# Shaping a minibinder against a DUF4265 domain-containing protein

A tyrosine projects from a strand near the N-terminus of the target, a DUF4265 domain-containing protein from Acinetobacter chinensis. Its aromatic ring offers a surface for packing, while its hydroxyl and backbone can form hydrogen bonds.

Target sequence: MIYHKVGVNYINLDNEDDYEWLVCVKNDQNSYKVKSLPFFINHFALDDIITVNINDISGVYICGERIQSSGSSIIRIIFYNLTTDFIDSVINYLDSLGCTCGSMAKHFYSINIPENVDYQSLEKYMNSFYISNLEYSEGCISDKHWSDMKKI

Starting minibinder, 89 residues: MKKYTIIIEVDGREFSLSGEPDDEIADFYEDFSRSSAEEIEMEIAMLLFFYFPNIVSISIEIDLEDDDPIDPEDLREFIKKIIEELEEE

All structures here are computed, and every verdict on binding is a prediction drawn from them rather than a measurement.

The binder's second helix sets Glu41, Met42, Ala45 and Phe49 against target Tyr3, and its Glu38 forms a salt bridge with target Lys35. The following loop hydrogen-bonds to target Lys5. In the binder's third strand, Ile58 and Ile60 pair with the backbones of target Tyr3 and Met1.

Each step mutates the parent sequence, meaning the best design so far. Residues belong to the binder unless marked as the target's.

## The helix and strand around target Tyr3

With Met42Ile and Glu61Tyr, the binder likely ranks alongside the parent sequence. Met42 touches target Tyr3, Val23, Lys35 and Ser36. The shorter isoleucine gives up target Val23 and Ser36, but Met46 takes up both and Ala45 reaches the valine, which may compensate. Strand position 61 only grazes target Met1 with either side chain. Neither mutation is kept.

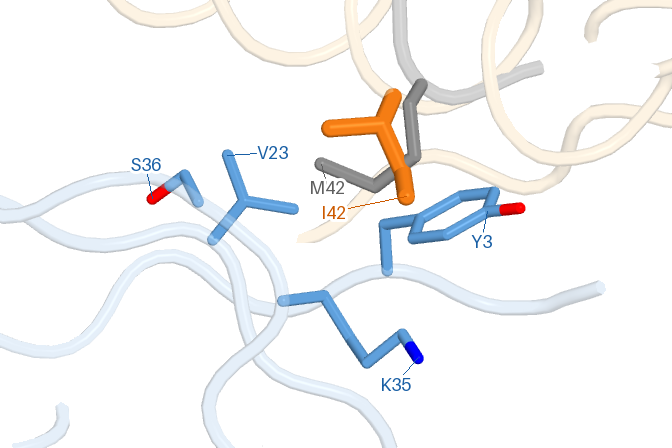
Met42Ile beside target Tyr3, Val23, Lys35 and Ser36, with the old side chain gray, the new one orange and target residues blue. Only one of the repeated predictions is pictured each time, with dashes for its possible hydrogen bonds; some don't hold up in repeat predictions, and the text doesn't count them.

Consider Glu41Asp, Phe49Tyr and Ile58Val. Predicted affinity falls sharply, and the set is dropped. In the parent, Glu41 hydrogen-bonds to target Tyr3, and Phe49 lies against target Tyr3, His4, Lys5 and Val23. A shorter acid might miss its partner, and an added hydroxyl might be costly to bury, but the mutant has no reliable bound structure in which to check.

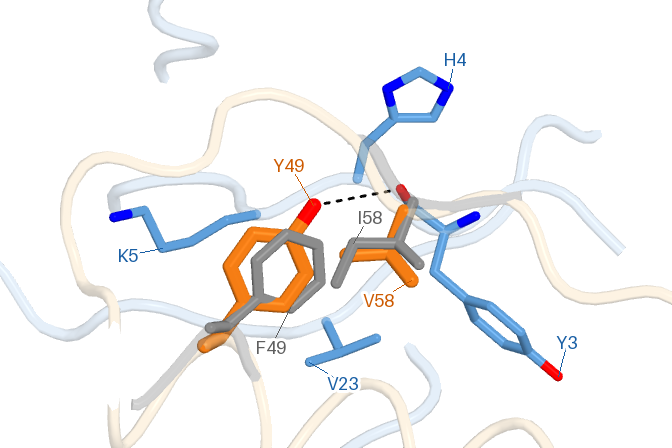
Phe49Tyr and Ile58Val with target Tyr3, His4, Lys5 and Val23.

Ala45Val, Phe52Trp and Ile60Val leave the design a weaker binder in the prediction, so the parent stands. Val45 adds contact with target Val23, Val60 preserves the strand pairing, and Trp52 in the loop loses a faint contact with target Lys5. Other residues gain packing, so the contacts do not readily explain the decline.

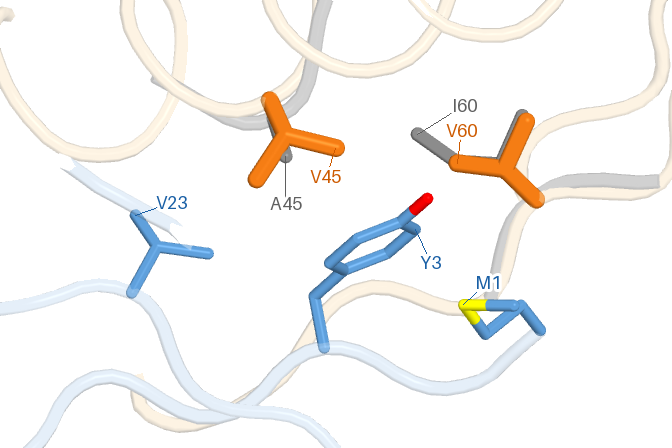
Ile60Val and Ala45Val with target Met1, Tyr3 and Val23.

The expected effect of Lys3Pro and Met42Ile on affinity is beneficial, and both enter the parent sequence. Ile42 again cedes target Val23 to Ala45 and Met46, but this time holds on to target Ser36. Binder position 3 makes no lasting target contact before or after, though proline could stiffen its loop. Since Met42Ile also appears in a neutral step, neither mutation can claim the gain alone.

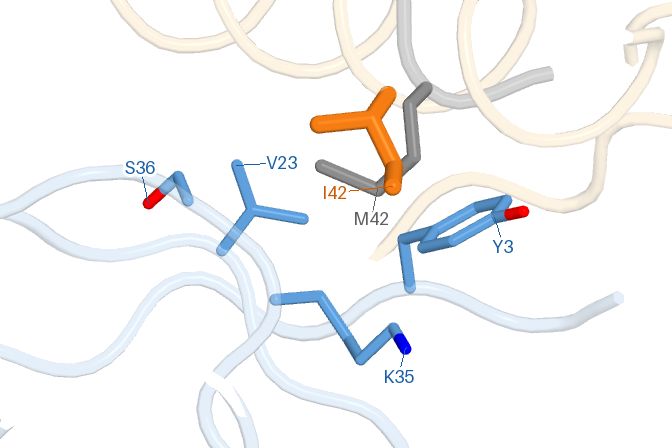
Met42Ile with target Tyr3, Val23, Lys35 and Ser36.

## The helix face over target Val23 and Lys35

The computed affinity conferred by Glu38Trp, Ala45Phe and Ile60Thr trails far behind that of the parent sequence, which is retained. No dependable complex emerges. Tryptophan cannot form the salt bridge to target Lys35, phenylalanine may crowd target Tyr3 and Val23, and threonine puts a polar group where Ile60 meets the tyrosine.

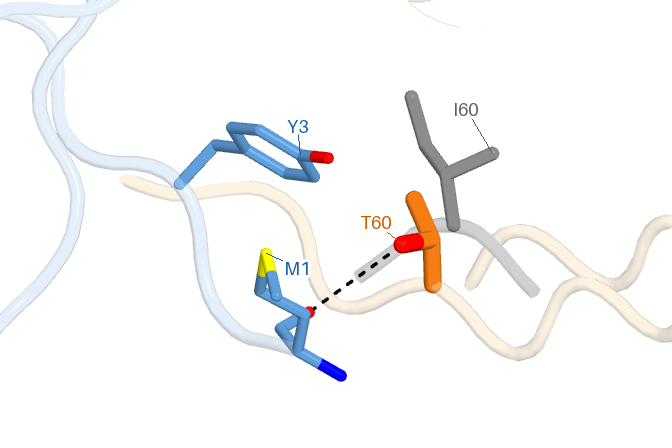
Ile60Thr with target Met1 and Tyr3.

With Ala45Asn, Phe49Ile and Asn54His, the binder likely ranks far below the parent sequence and is set aside. Of the phenylalanine's partners, Ile49 retains only target Lys5, and Met46 loses target Val23 and Ser36. Asn45 keeps alanine's contacts but brings an amide to a largely nonpolar patch. Loop position 54 still only brushes target Lys5. Thinner packing along the helix is a plausible cause.

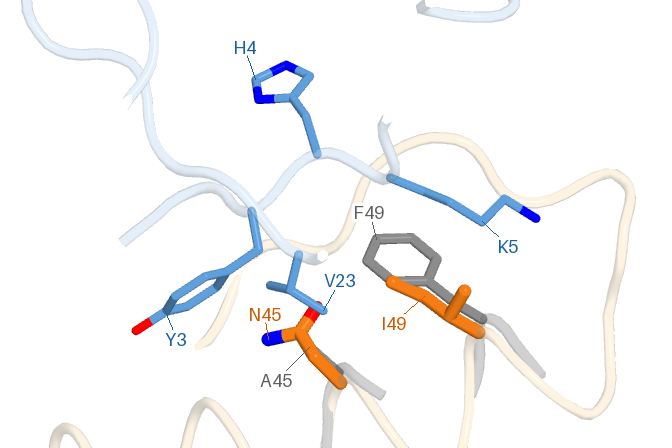
Phe49Ile and Ala45Asn with target Tyr3, His4, Lys5 and Val23.

Consider Glu38Leu, Ile42Val and Ala45Met. Modelled affinity is greatly lowered, and none is kept. Leu38 trades the salt bridge for packing against target Leu37 and Thr100, the smaller Val42 no longer reaches target Tyr3, and Met45 touches the same residues as alanine. The new nonpolar contacts apparently fail to repay these losses.

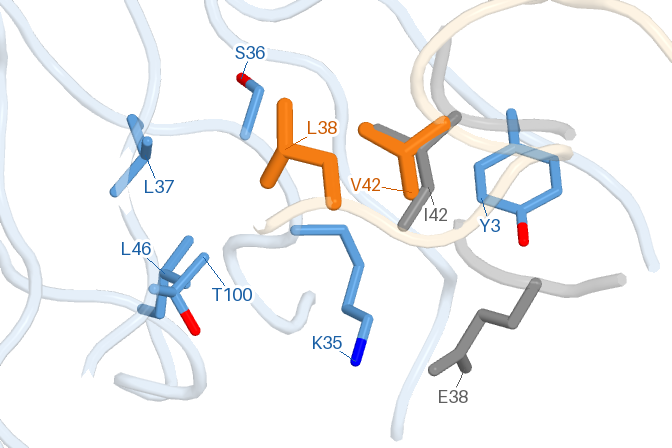
Ile42Val and Glu38Leu with target Tyr3, Lys35, Ser36, Leu37 and Thr100.

Ala45Gly and Glu61Ala leave a binder predicted to be weaker, so the parent is unchanged. Without its methyl group, position 45 loses target Tyr3 and scarcely reaches target Val23. Glycine also tends to destabilize helices. Ala61 gives up only a marginal contact with target Met1, making glycine the likelier cause, though it is not tested alone.

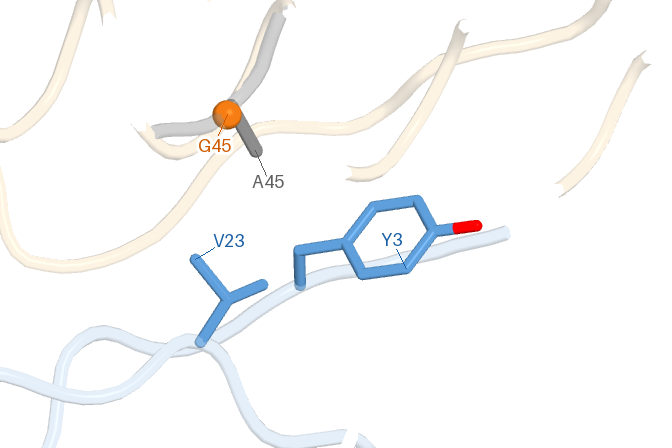
Ala45Gly with target Tyr3 and Val23.

## Along the target's N-terminal strand

No effect on affinity is expected from Asp31Gly and Ser59Asp, and neither is adopted. Loop position 31 has no stable target contact in either form. On the strand, Ser59 skims target Met1 and Ile2, whereas Asp59 rests against that isoleucine. A carboxylate probably gains little from a hydrocarbon neighbor.

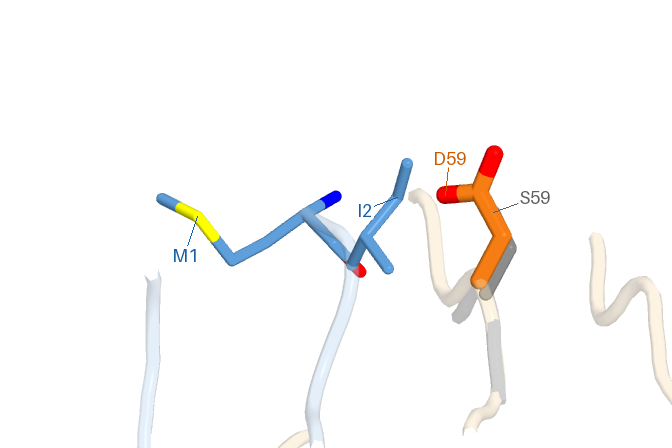
Ser59Asp with target Met1 and Ile2.

The predicted affinity conferred by Ile42Phe, Phe49Trp and Ile60Met falls far short of the parent's, and the set is discarded. Trp49 and Met60 keep their predecessors' partners, but Phe42 holds only target Lys35. Ala45 loses target Val23, and Ile55 and Val56 lose their backbone hydrogen bonds to target Lys5. The larger rings may wedge the surfaces apart.

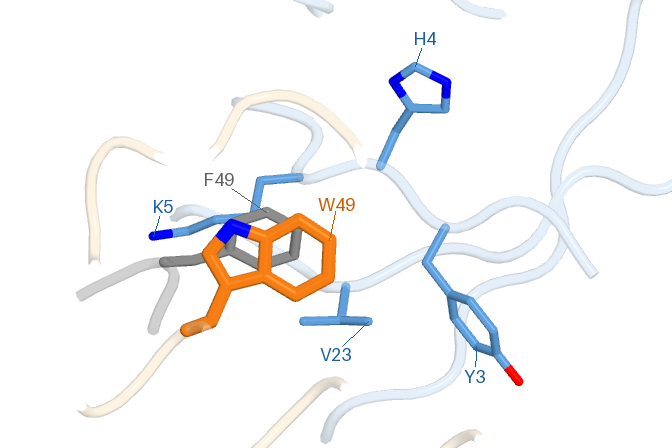
Phe49Trp with target Tyr3, His4, Lys5 and Val23.

With Glu41Leu and Ala45Trp, the binder likely ranks far below the parent sequence, which stays in place. Leucine cannot reproduce glutamate's hydrogen bond to target Tyr3, and tryptophan probably overfills the space beside target Val23. Both ideas rest on the parent's structure, because the mutant cannot be placed on the target with confidence.

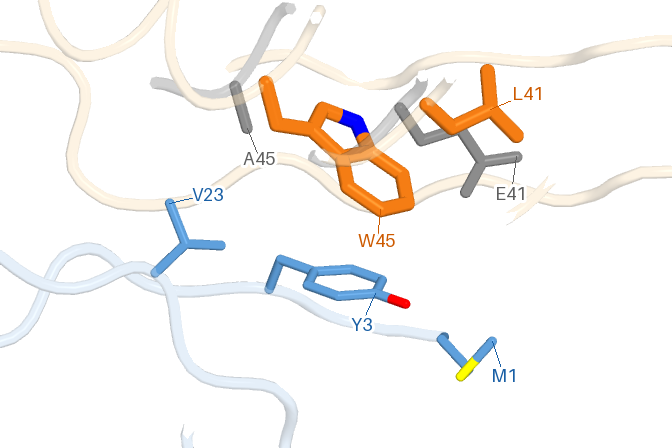
Ala45Trp and Glu41Leu with target Met1, Tyr3 and Val23.

## The helix, loop and strand near target Lys5

Consider Phe49Tyr, Ser57Ile and Ile60Lys. Computed affinity drops steeply, with no trustworthy binding arrangement, and the parent remains. Ser57 lightly contacts target Ile2, Tyr3 and His4, and isoleucine adds bulk there. The other mutations put a hydroxyl and a charge where nonpolar side chains flank target Tyr3, which may be unfavorable.

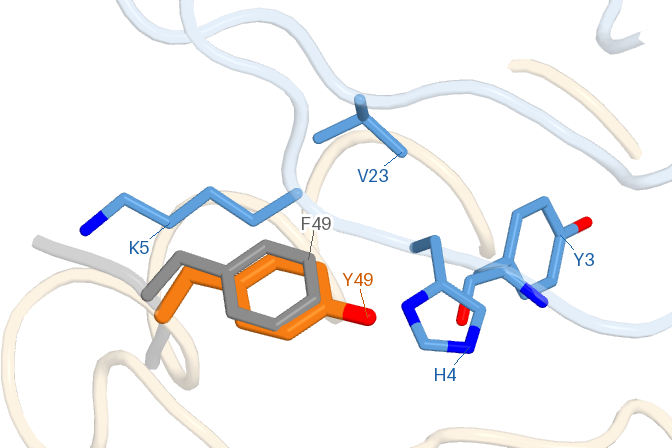
Phe49Tyr with target Tyr3, His4, Lys5 and Val23.

Glu38Asp, Pro53Glu and Ser57Pro leave the binder weaker in the model and are not carried forward. Asp38 keeps the charge but loses the salt bridge, suggesting that reach matters. Glu53 preserves a backbone hydrogen bond to target Lys5, and Pro57 settles against target His4. Ile55 and Val56 lose their bonds to that lysine while Phe49 and Phe52 gain them, perhaps because moving a proline reshapes the loop.

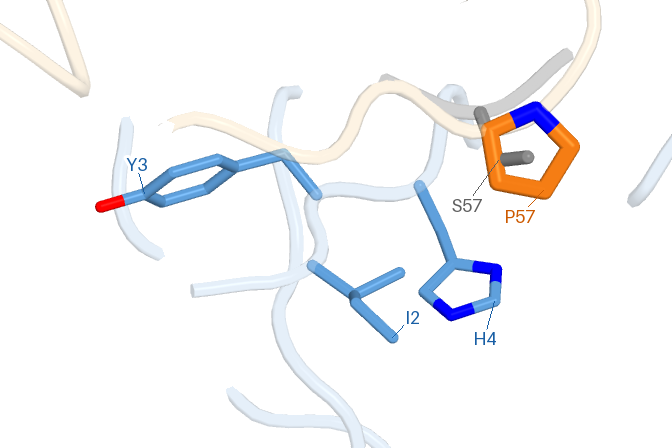
Ser57Pro with target Ile2, Tyr3 and His4.

The predicted effect of Phe49Leu, Val56Ser and Ile58Val on affinity is beneficial, and all three join the parent sequence. Leu49 releases target Val23 but keeps target Tyr3, His4 and Lys5, adding a backbone hydrogen bond to the lysine. Neighboring Phe50 now lies against target Lys5, Trp21 and Leu22. Ser56 and Val58 preserve the backbone pairing. The smaller leucine may let the helix settle closer, although the credit belongs to the set.

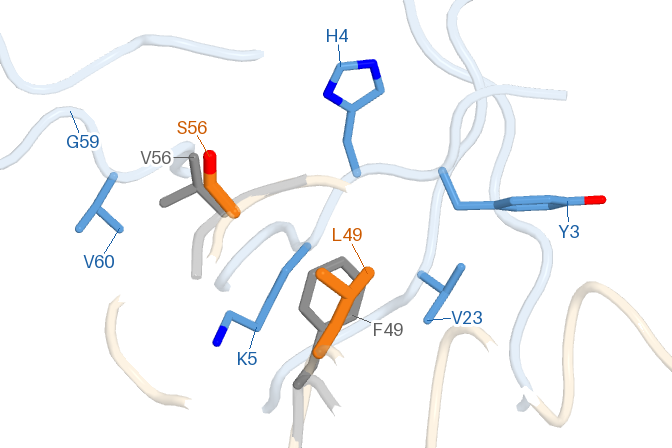
Phe49Leu and Val56Ser with target Tyr3, His4, Lys5, Val23, Gly59 and Val60.

The expected affinity conferred by Glu41Asp, Leu49Tyr and Ser57Asp lags far behind that of the new parent sequence, so they are rejected. No convincing complex is modelled. Asp41 may be too short to bond with target Tyr3, and Asp57 adds charge where serine meets target His4. Every design with Tyr49 fares this way, which casts suspicion on its hydroxyl without isolating it.

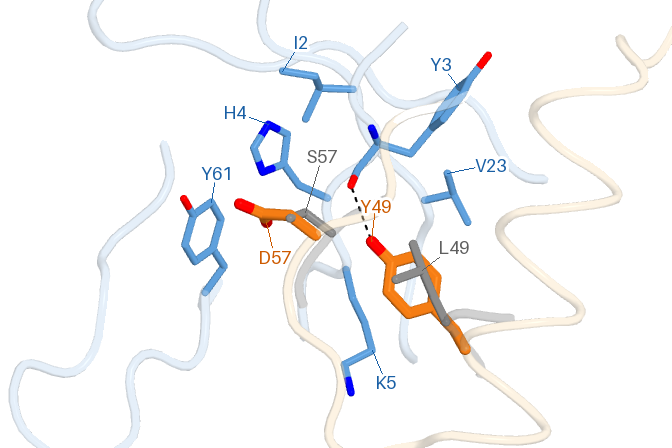
Leu49Tyr and Ser57Asp with target Ile2, Tyr3, His4, Lys5, Val23 and Tyr61.

## The interface as a whole

The best design by predicted affinity carries Lys3Pro, Met42Ile, Phe49Leu, Val56Ser and Ile58Val.

Final sequence: MKPYTIIIEVDGREFSLSGEPDDEIADFYEDFSRSSAEEIEIEIAMLLLFYFPNISSVSIEIDLEDDDPIDPEDLREFIKKIIEELEEE

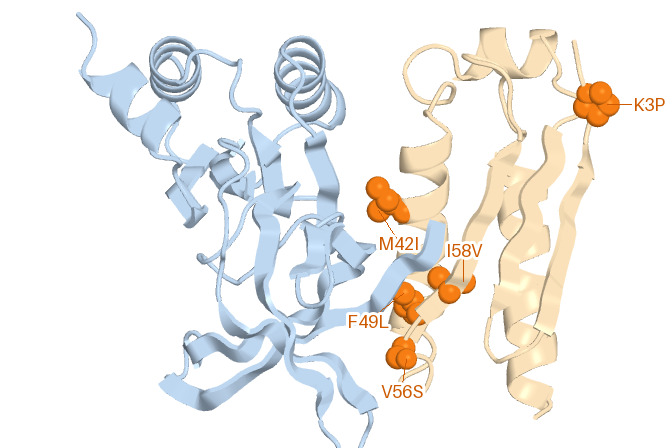
The final complex, with the target pale blue, the binder pale orange and side chains that differ from the start as orange spheres.

The predictions favor a binder that surrounds target Tyr3 while pairing with its strand. Because mutations come in groups, each positional preference is an inference. On the helix, the favored pattern is long acidic side chains at 38 and 41 for target Lys35 and Tyr3, isoleucine or methionine at 42, and a small alanine at 45. Met46 covers target Val23, and leucine at 49 accompanies the extension of the interface through Phe50 to target Trp21 and Leu22.

Positions 56, 58 and 60 supply backbone hydrogen bonds to target Lys5, Tyr3 and Met1. Serine and valine serve at the first two, while isoleucine remains preferred at 60. The predictions argue against shortening or removing the two glutamates, replacing Ala45 with glycine or anything bulkier, placing tyrosine, tryptophan or isoleucine at 49, and disturbing the loop's hydrogen bonds to target Lys5.